Substitutions in a minibinder against DnaJ homolog subfamily C member 13

The target is DnaJ homolog subfamily C member 13 from Culex pipiens, possibly a single domain of it.

Target sequence: MASATAASAASGARENVDLECFLVTKHSWKGKYKRIFSIGSTGVSTYNLDKFDLTNRWQYNEVVSVLPNKSGNTAYEFVLNLRKDKKVDTIKLSSEYRSEILTSLLKYYKEFSDKPKHITVRTGSA

Starting binder sequence: MDEKTLKKFKRILNILKRMIRYQKKRGVNESDYELLMEIMKKMGKEVPEELKEEFKEIFKELEKLQ

In silico complex, binder last:
Amino acid sequence: MASATAASAASGARENVDLECFLVTKHSWKGKYKRIFSIGSTGVSTYNLDKFDLTNRWQYNEVVSVLPNKSGNTAYEFVLNLRKDKKVDTIKLSSEYRSEILTSLLKYYKEFSDKPKHITVRTGSA
Amino acid sequence: MDEKTLKKFKRILNILKRMIRYQKKRGVNESDYELLMEIMKKMGKEVPEELKEEFKEIFKELEKLQ
């Protein structure tokens, strides 16, 4: 029965709740954009800063890996690899809160993913 | 005020509160602080009356970081 789930998440299992939110820079071939990266009860989301409109959302089962990017320089870069519909997409982000973001993402992925599988977070990828 | 707009602003205020928490914990990043201040000032013009007290509380928390 869902008594414990209902007590802690009053329909939260059906609807996403933003739990930790960070300013990030999204790096794309078109340029760099400030976004809000949100770790929530169903997955991760990005919002724009203009009107806080949702720009992207992925469920936890769509997250393949999250890797800090240490190629060349340091920076606060990390890469999300995501699978939607069988297509793997890559999103490059940076933030001085990278370590907090990665730690929180692993915490909430373990807590809210139904079947945690292949999320990989590494601090020293080659 | 319609229900969709109120729900959107409740989400926005929650997002802001969560972001400010990490500014408190890590220490203030000046450019991010200035960006958040600009966002809060602009949002103050559009916040529904039902949420103005909560907005003011969040704005005070941000101001305390300076």

All structures and outcomes described here are computational predictions, and none has been tested experimentally.

Step 1 makes two substitutions in the binder's second helix, L35T and L36A, and the result is predicted to bind far worse than the starting design, which remains the baseline. Binder Leu35 and Leu36 originally rest against target Leu49 and Leu23, respectively. Thr35 instead touches target Leu23 and hydrogen bonds to target Lys34, while Ala36 makes no lasting contact. The new polar interaction probably cannot make up for the lost hydrophobic packing.

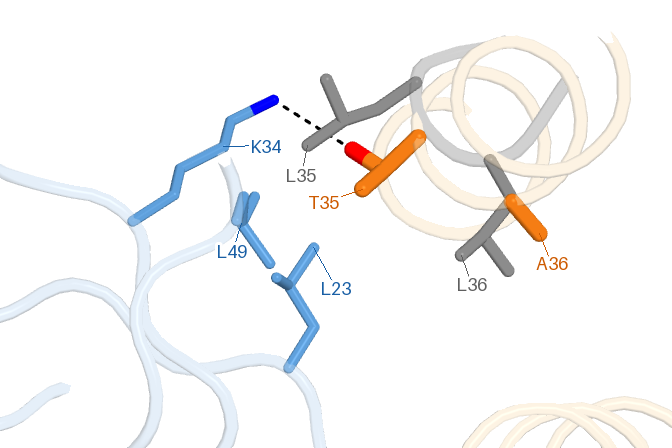
L35T and L36A are shown with target Leu23, Lys34 and Leu49, with old side chains in gray, new ones in orange and target residues in blue. Only one of the repeated predictions is pictured each time, with dashes for its possible hydrogen bonds; the text goes by what most predictions agree on, which may be fewer bonds.

Step 2 introduces D32I in the same helix, and predicted binding is far worse. Binder Asp32 lies against target Leu23 and forms a salt bridge with target Lys34, whereas Ile32 holds neither. The contacts of binder Asn29 with target Glu96 and binder Leu36 with target Leu23 also disappear. Aspartate may help position this region, despite the nearby negative charge of target Glu96.

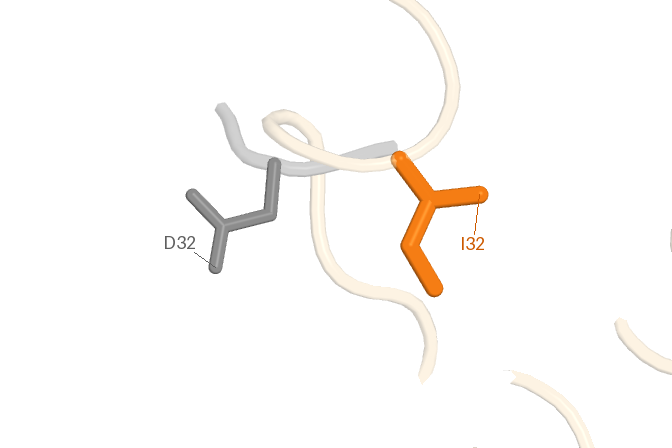
D32I is shown with the old binder superimposed on the new pose.

Step 3 combines R11Y and M19R in the first helix, giving a design predicted to bind far worse. It cannot be placed reliably on the target, so its contacts are unknown. In the baseline, binder Arg11 engages target Tyr47 and Phe52, and binder Met19 sits among target Cys21, Phe22, Leu23 and Ile36. Burying a charge in that nonpolar patch could be costly.

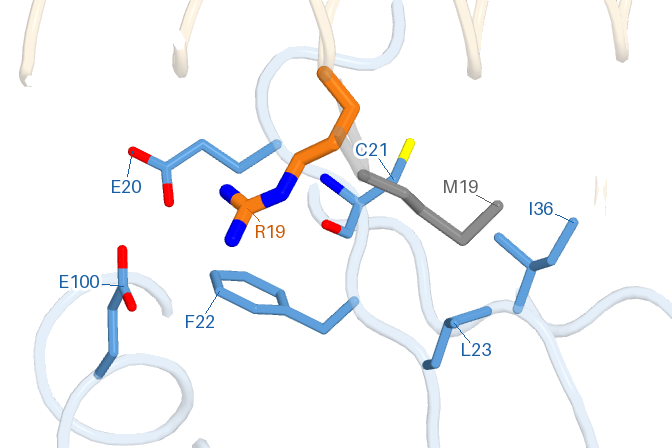
M19R is shown with target residues including Cys21, Phe22, Leu23 and Ile36.

In step 4, the first-helix substitution I15Y makes predicted binding far worse. Binder Ile15 fits among target Asp18, Cys21, Ile36, Tyr47 and Phe52. Tyrosine adds hydrogen bonds to target Asp18 and Tyr47 but loses Phe52, and binder Lys7, Asn14 and Leu16 lose contacts too. The larger ring seems to disturb the seating of the helix.

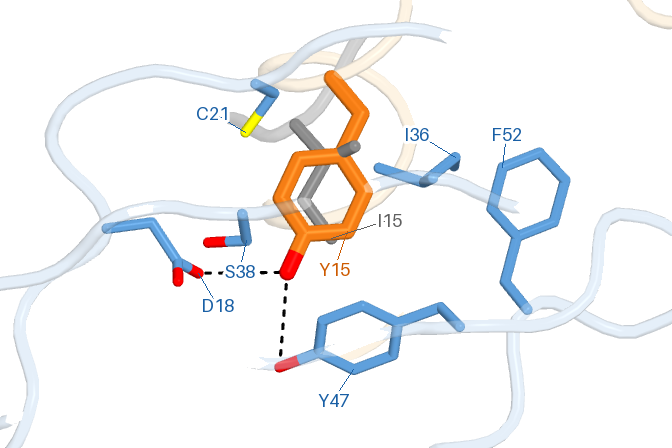
I15Y is shown with target residues including Asp18, Ile36, Tyr47 and Phe52.

Step 5 makes Y22V, further along the first helix, and the design is predicted to bind better, becoming the baseline. Binder Tyr22 lies against target Phe22 and Glu100, while valine meets target Phe22 and Tyr97. A compact nonpolar side chain may suit these aromatic neighbours well enough to offset the loss of a salt bridge between binder Arg26 and target Glu100.

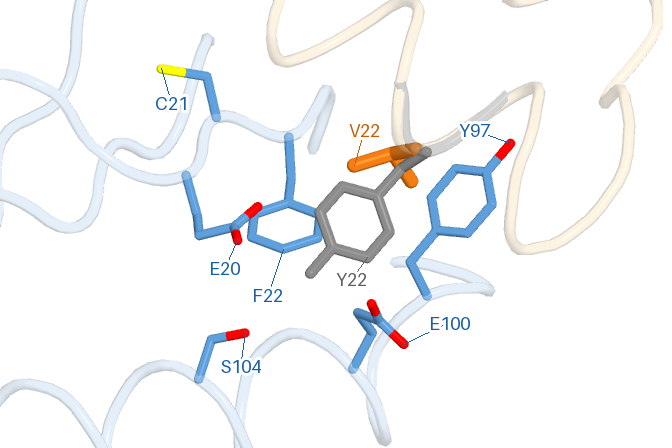
Y22V is shown with target residues including Phe22, Tyr97 and Glu100.

Step 6 pairs R18Y with D32R, one on each helix, and is predicted to bind far worse than the Val22 baseline. Binder Tyr18 still touches target Leu19 and Cys21 but lacks arginine's hydrogen bond to the Leu19 backbone. Binder Arg32 gains a salt bridge to target Glu96, yet puts a positive charge beside target Lys34, the aspartate's former partner. That repulsion is a plausible cause, although the substitutions are not separated.

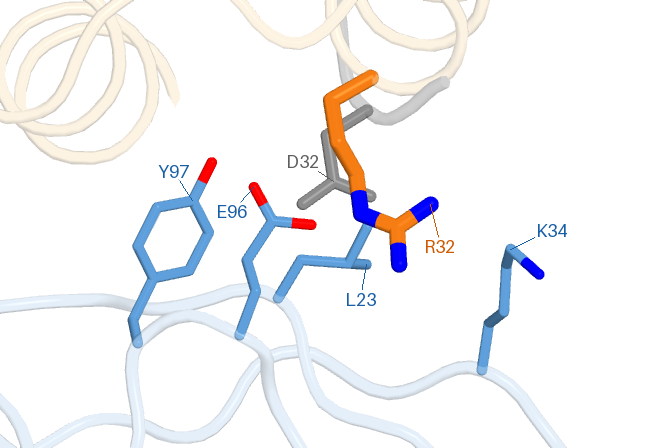
D32R is shown with target Leu23, Lys34, Glu96 and Tyr97.

Step 7, with R11E and R18M, leaves predicted binding about the same, and neither substitution is kept. Binder Glu11 gives up the contacts with target Tyr47 and the Phe52 backbone. Binder Met18 loses a backbone hydrogen bond but lies along target Asp18 through Cys21. Either the broader packing offsets the losses, or these arginines contribute little.

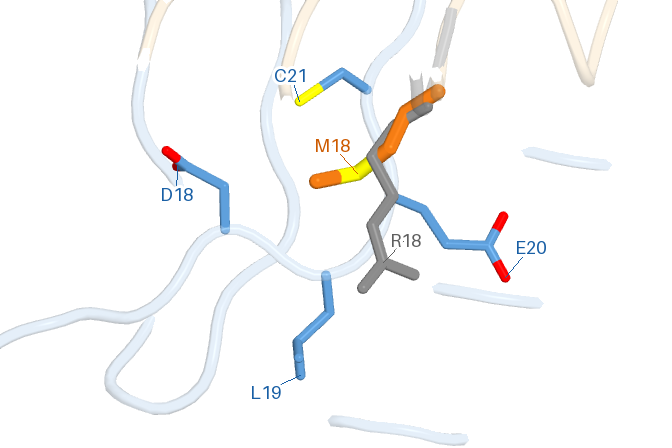
R18M is shown with target Asp18, Leu19, Glu20 and Cys21.

With M19F and V22I in step 8, the binder is predicted to bind worse. Binder Ile22 keeps valine's partners, but binder Phe19 does not reach target Ile36 as methionine does. Binder Ile15 also parts from target Ile36, and binder Leu36 from target Leu23. A rigid ring may fit less well than flexible methionine, though added bulk at position 22 could contribute.

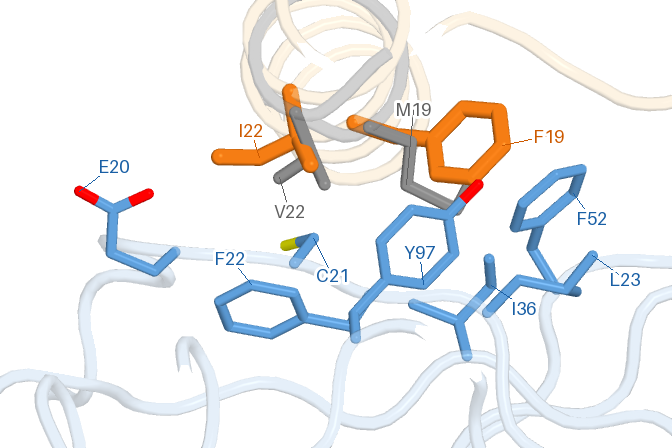
M19F and V22I are shown with target residues including Phe22, Leu23, Ile36 and Tyr97.

Step 9 introduces R21Q in the first helix and I39T in the second; predicted binding is essentially unchanged, and the baseline stands. Binder Gln21 drops the salt bridge to target Glu20, while binder Thr39 preserves the contact with target Phe52. The bridge appears dispensable, and position 39 seems to accept a smaller, more polar residue.

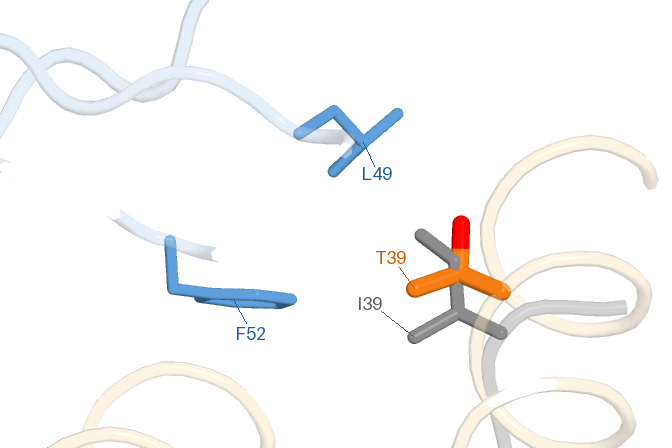
I39T is shown with target Leu49 and Phe52.

Step 10 makes I12L in the first helix along with L35M, and the design is predicted to bind far worse. Binder residue 12 still touches target Phe52. Binder Met35 keeps target Leu49 and extends to target Leu23, which binder Leu36 no longer contacts. Methionine may displace its neighbour, but these modest changes do not fully explain so large a decline.

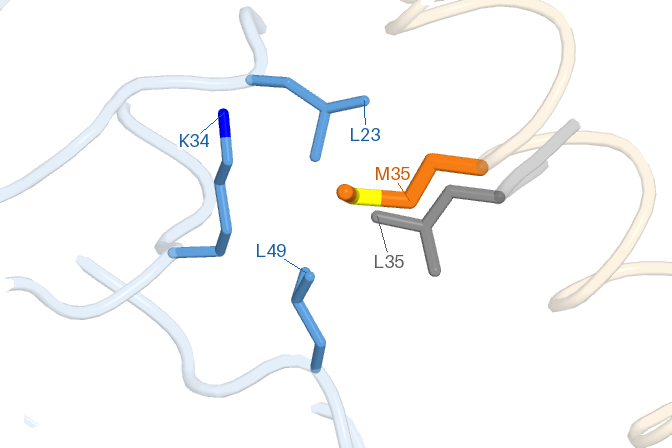
L35M is shown with target Leu23, Lys34 and Leu49.

Step 11 shortens a leucine on each helix through L16A and L35V, and predicted binding is worse. Binder Ala16 loses target Phe52, and binder Val35 shifts from target Leu49 to Leu23. Binder Asp32 loses its salt bridge and binder Leu36 its packing, suggesting that shorter side chains seat the helices less well.

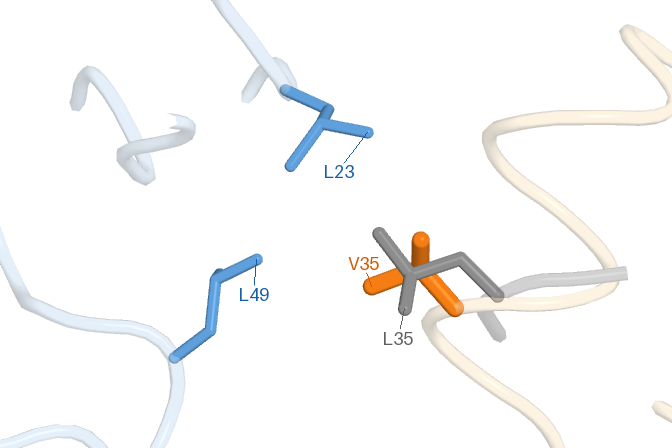
L35V is shown with target Leu23 and Leu49.

Step 12 applies R11Y alone, which is predicted to bind worse. Binder Tyr11 stays against target Tyr47 and hydrogen bonds to it and to target Asp18, but the bond to the target Phe52 backbone is gone, and binder Ile15 loses target Asp18. Since both losses are tolerated in step 7, the ring's bulk may be the problem. The milder decline than in step 3 suggests that M19R does additional harm there, although the baselines differ.

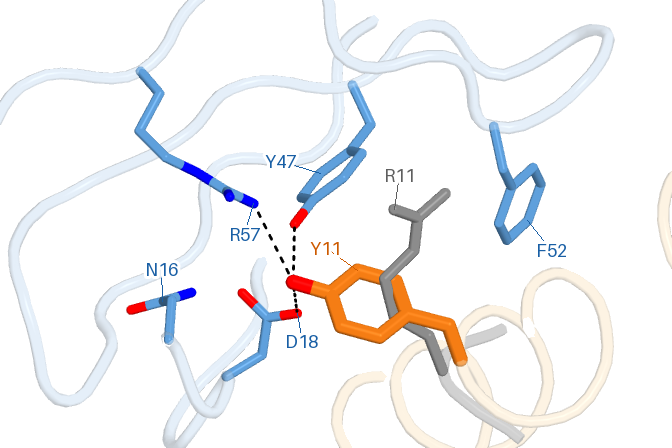
R11Y is shown with target Asn16, Asp18, Tyr47, Phe52 and Arg57.

In step 13, R18K has no clear effect on predicted binding and is not retained. Binder Lys18 keeps the packing against target Leu19 and Cys21 without the backbone hydrogen bond. As in step 7, that bond appears unnecessary when a long, flexible side chain covers the site.

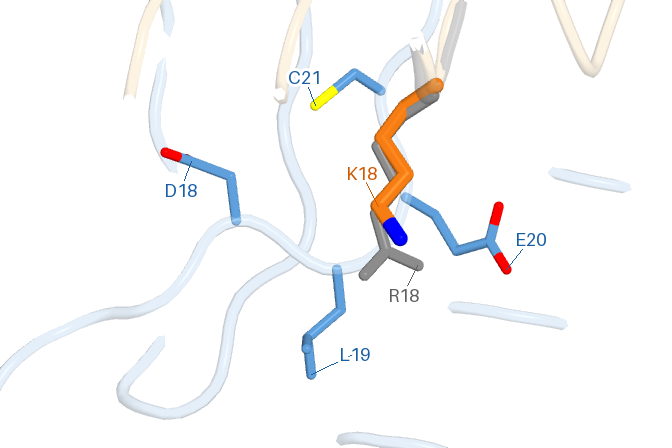
R18K is shown with target Asp18, Leu19, Glu20 and Cys21.

Step 14 joins R11Y to D32G, and the pair is predicted to bind far worse. Binder Tyr11 hydrogen bonds to target Asp18, Tyr47 and Arg57, while binder Gly32 only grazes target Leu23 and cannot pair with target Lys34. Comparison with step 12 points to D32G for the extra decline, perhaps through lost contacts and glycine's tendency to destabilize helices.

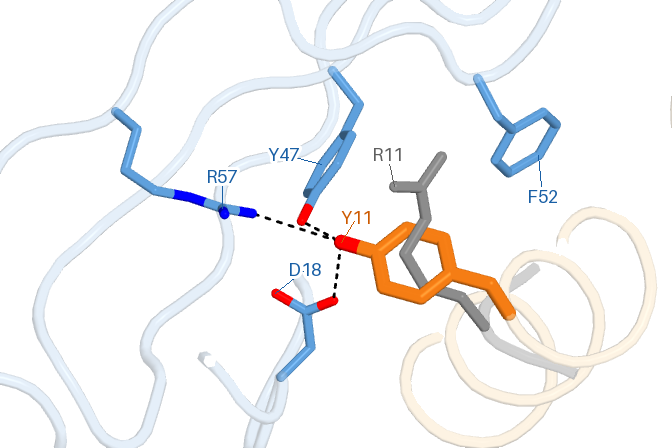
R11Y is shown with target Asp18, Tyr47, Phe52 and Arg57.

Step 15 places R26Y at the end of the first helix and S31E early in the second. The design is predicted to bind better, and both substitutions enter the baseline. Binder Arg26 touches target Tyr97 and bonds to the Glu96 backbone; tyrosine instead lies against target Glu20, Phe22, Tyr97 and Glu100 and hydrogen bonds to Glu20. Binder Ser31 has no stable partner, whereas Glu31 takes over the salt bridge to target Lys34 from binder Asp32. Either substitution, or both, could account for the gain.

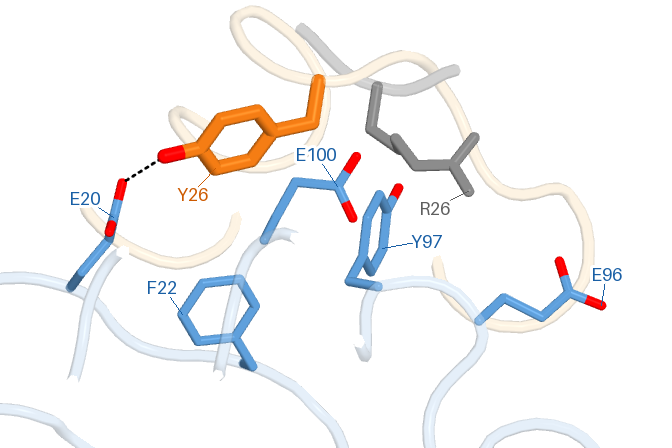
R26Y is shown with target Glu20, Phe22, Glu96, Tyr97 and Glu100.

Step 16 makes K25Q in the first helix and N29D in the connecting loop, with about the same predicted binding, so neither is kept. Binder Gln25 loses the salt bridge to target Glu20. Binder Asp29 maintains its contacts with target Tyr97 but exchanges a hydrogen bond to target Glu96 for a close approach of like charges. These polar contacts apparently matter little, perhaps because water screens them.

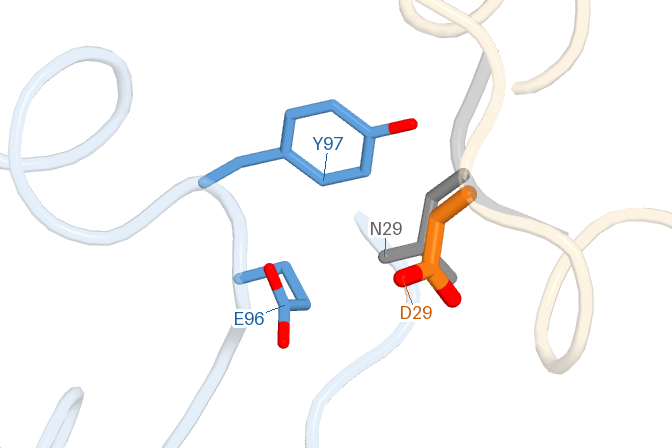
N29D is shown with target Glu96 and Tyr97.

The best design is that of step 15, which carries Y22V, R26Y and S31E. It is predicted to bind far better than the starting design, and its interface is modelled with confidence.

Final binder sequence: MDEKTLKKFKRILNILKRMIRVQKKYGVNEEDYELLMEIMKKMGKEVPEELKEEFKEIFKELEKLQ

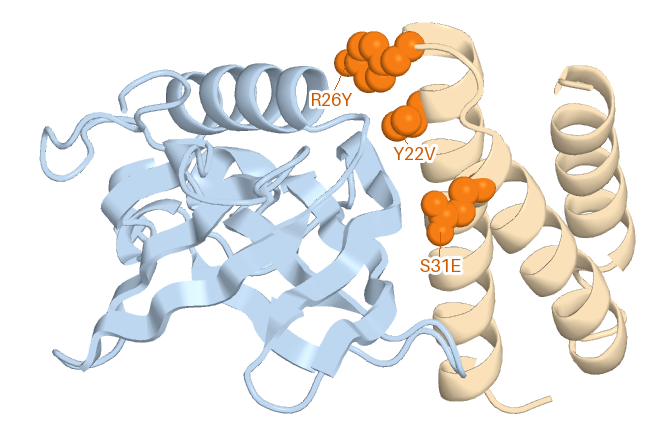
The final complex is shown with the target in pale blue, the binder in pale orange and the side chains from Y22V, R26Y and S31E as orange spheres.

The predictions favor a binder whose aliphatic side chains cover the target surface formed by Cys21, Leu23, Ile36, Tyr47, Leu49 and Phe52. Binder Ile15 and Met19 lie at the centre, supported by Ile12, Leu16, Leu35 and Leu36. Near target Phe22 and Tyr97, they favor a small nonpolar residue at binder position 22. They also favor binder Tyr26 together with Glu31, which supplies an acidic partner for target Lys34, while binder Asp32 is retained. Binder position 18 accepts long, flexible side chains, and positions 21, 25, 29 and 39 tolerate the paired substitutions tried.

The predictions argue against tyrosine at binder positions 11 and 15 and against replacing binder Asp32. On the less direct evidence of paired substitutions, they also disfavor arginine or phenylalanine at binder position 19 and changes to binder Leu35. Every variant in which binder Leu36 loses contact with target Leu23 is predicted to bind worse, even when new hydrogen bonds form elsewhere.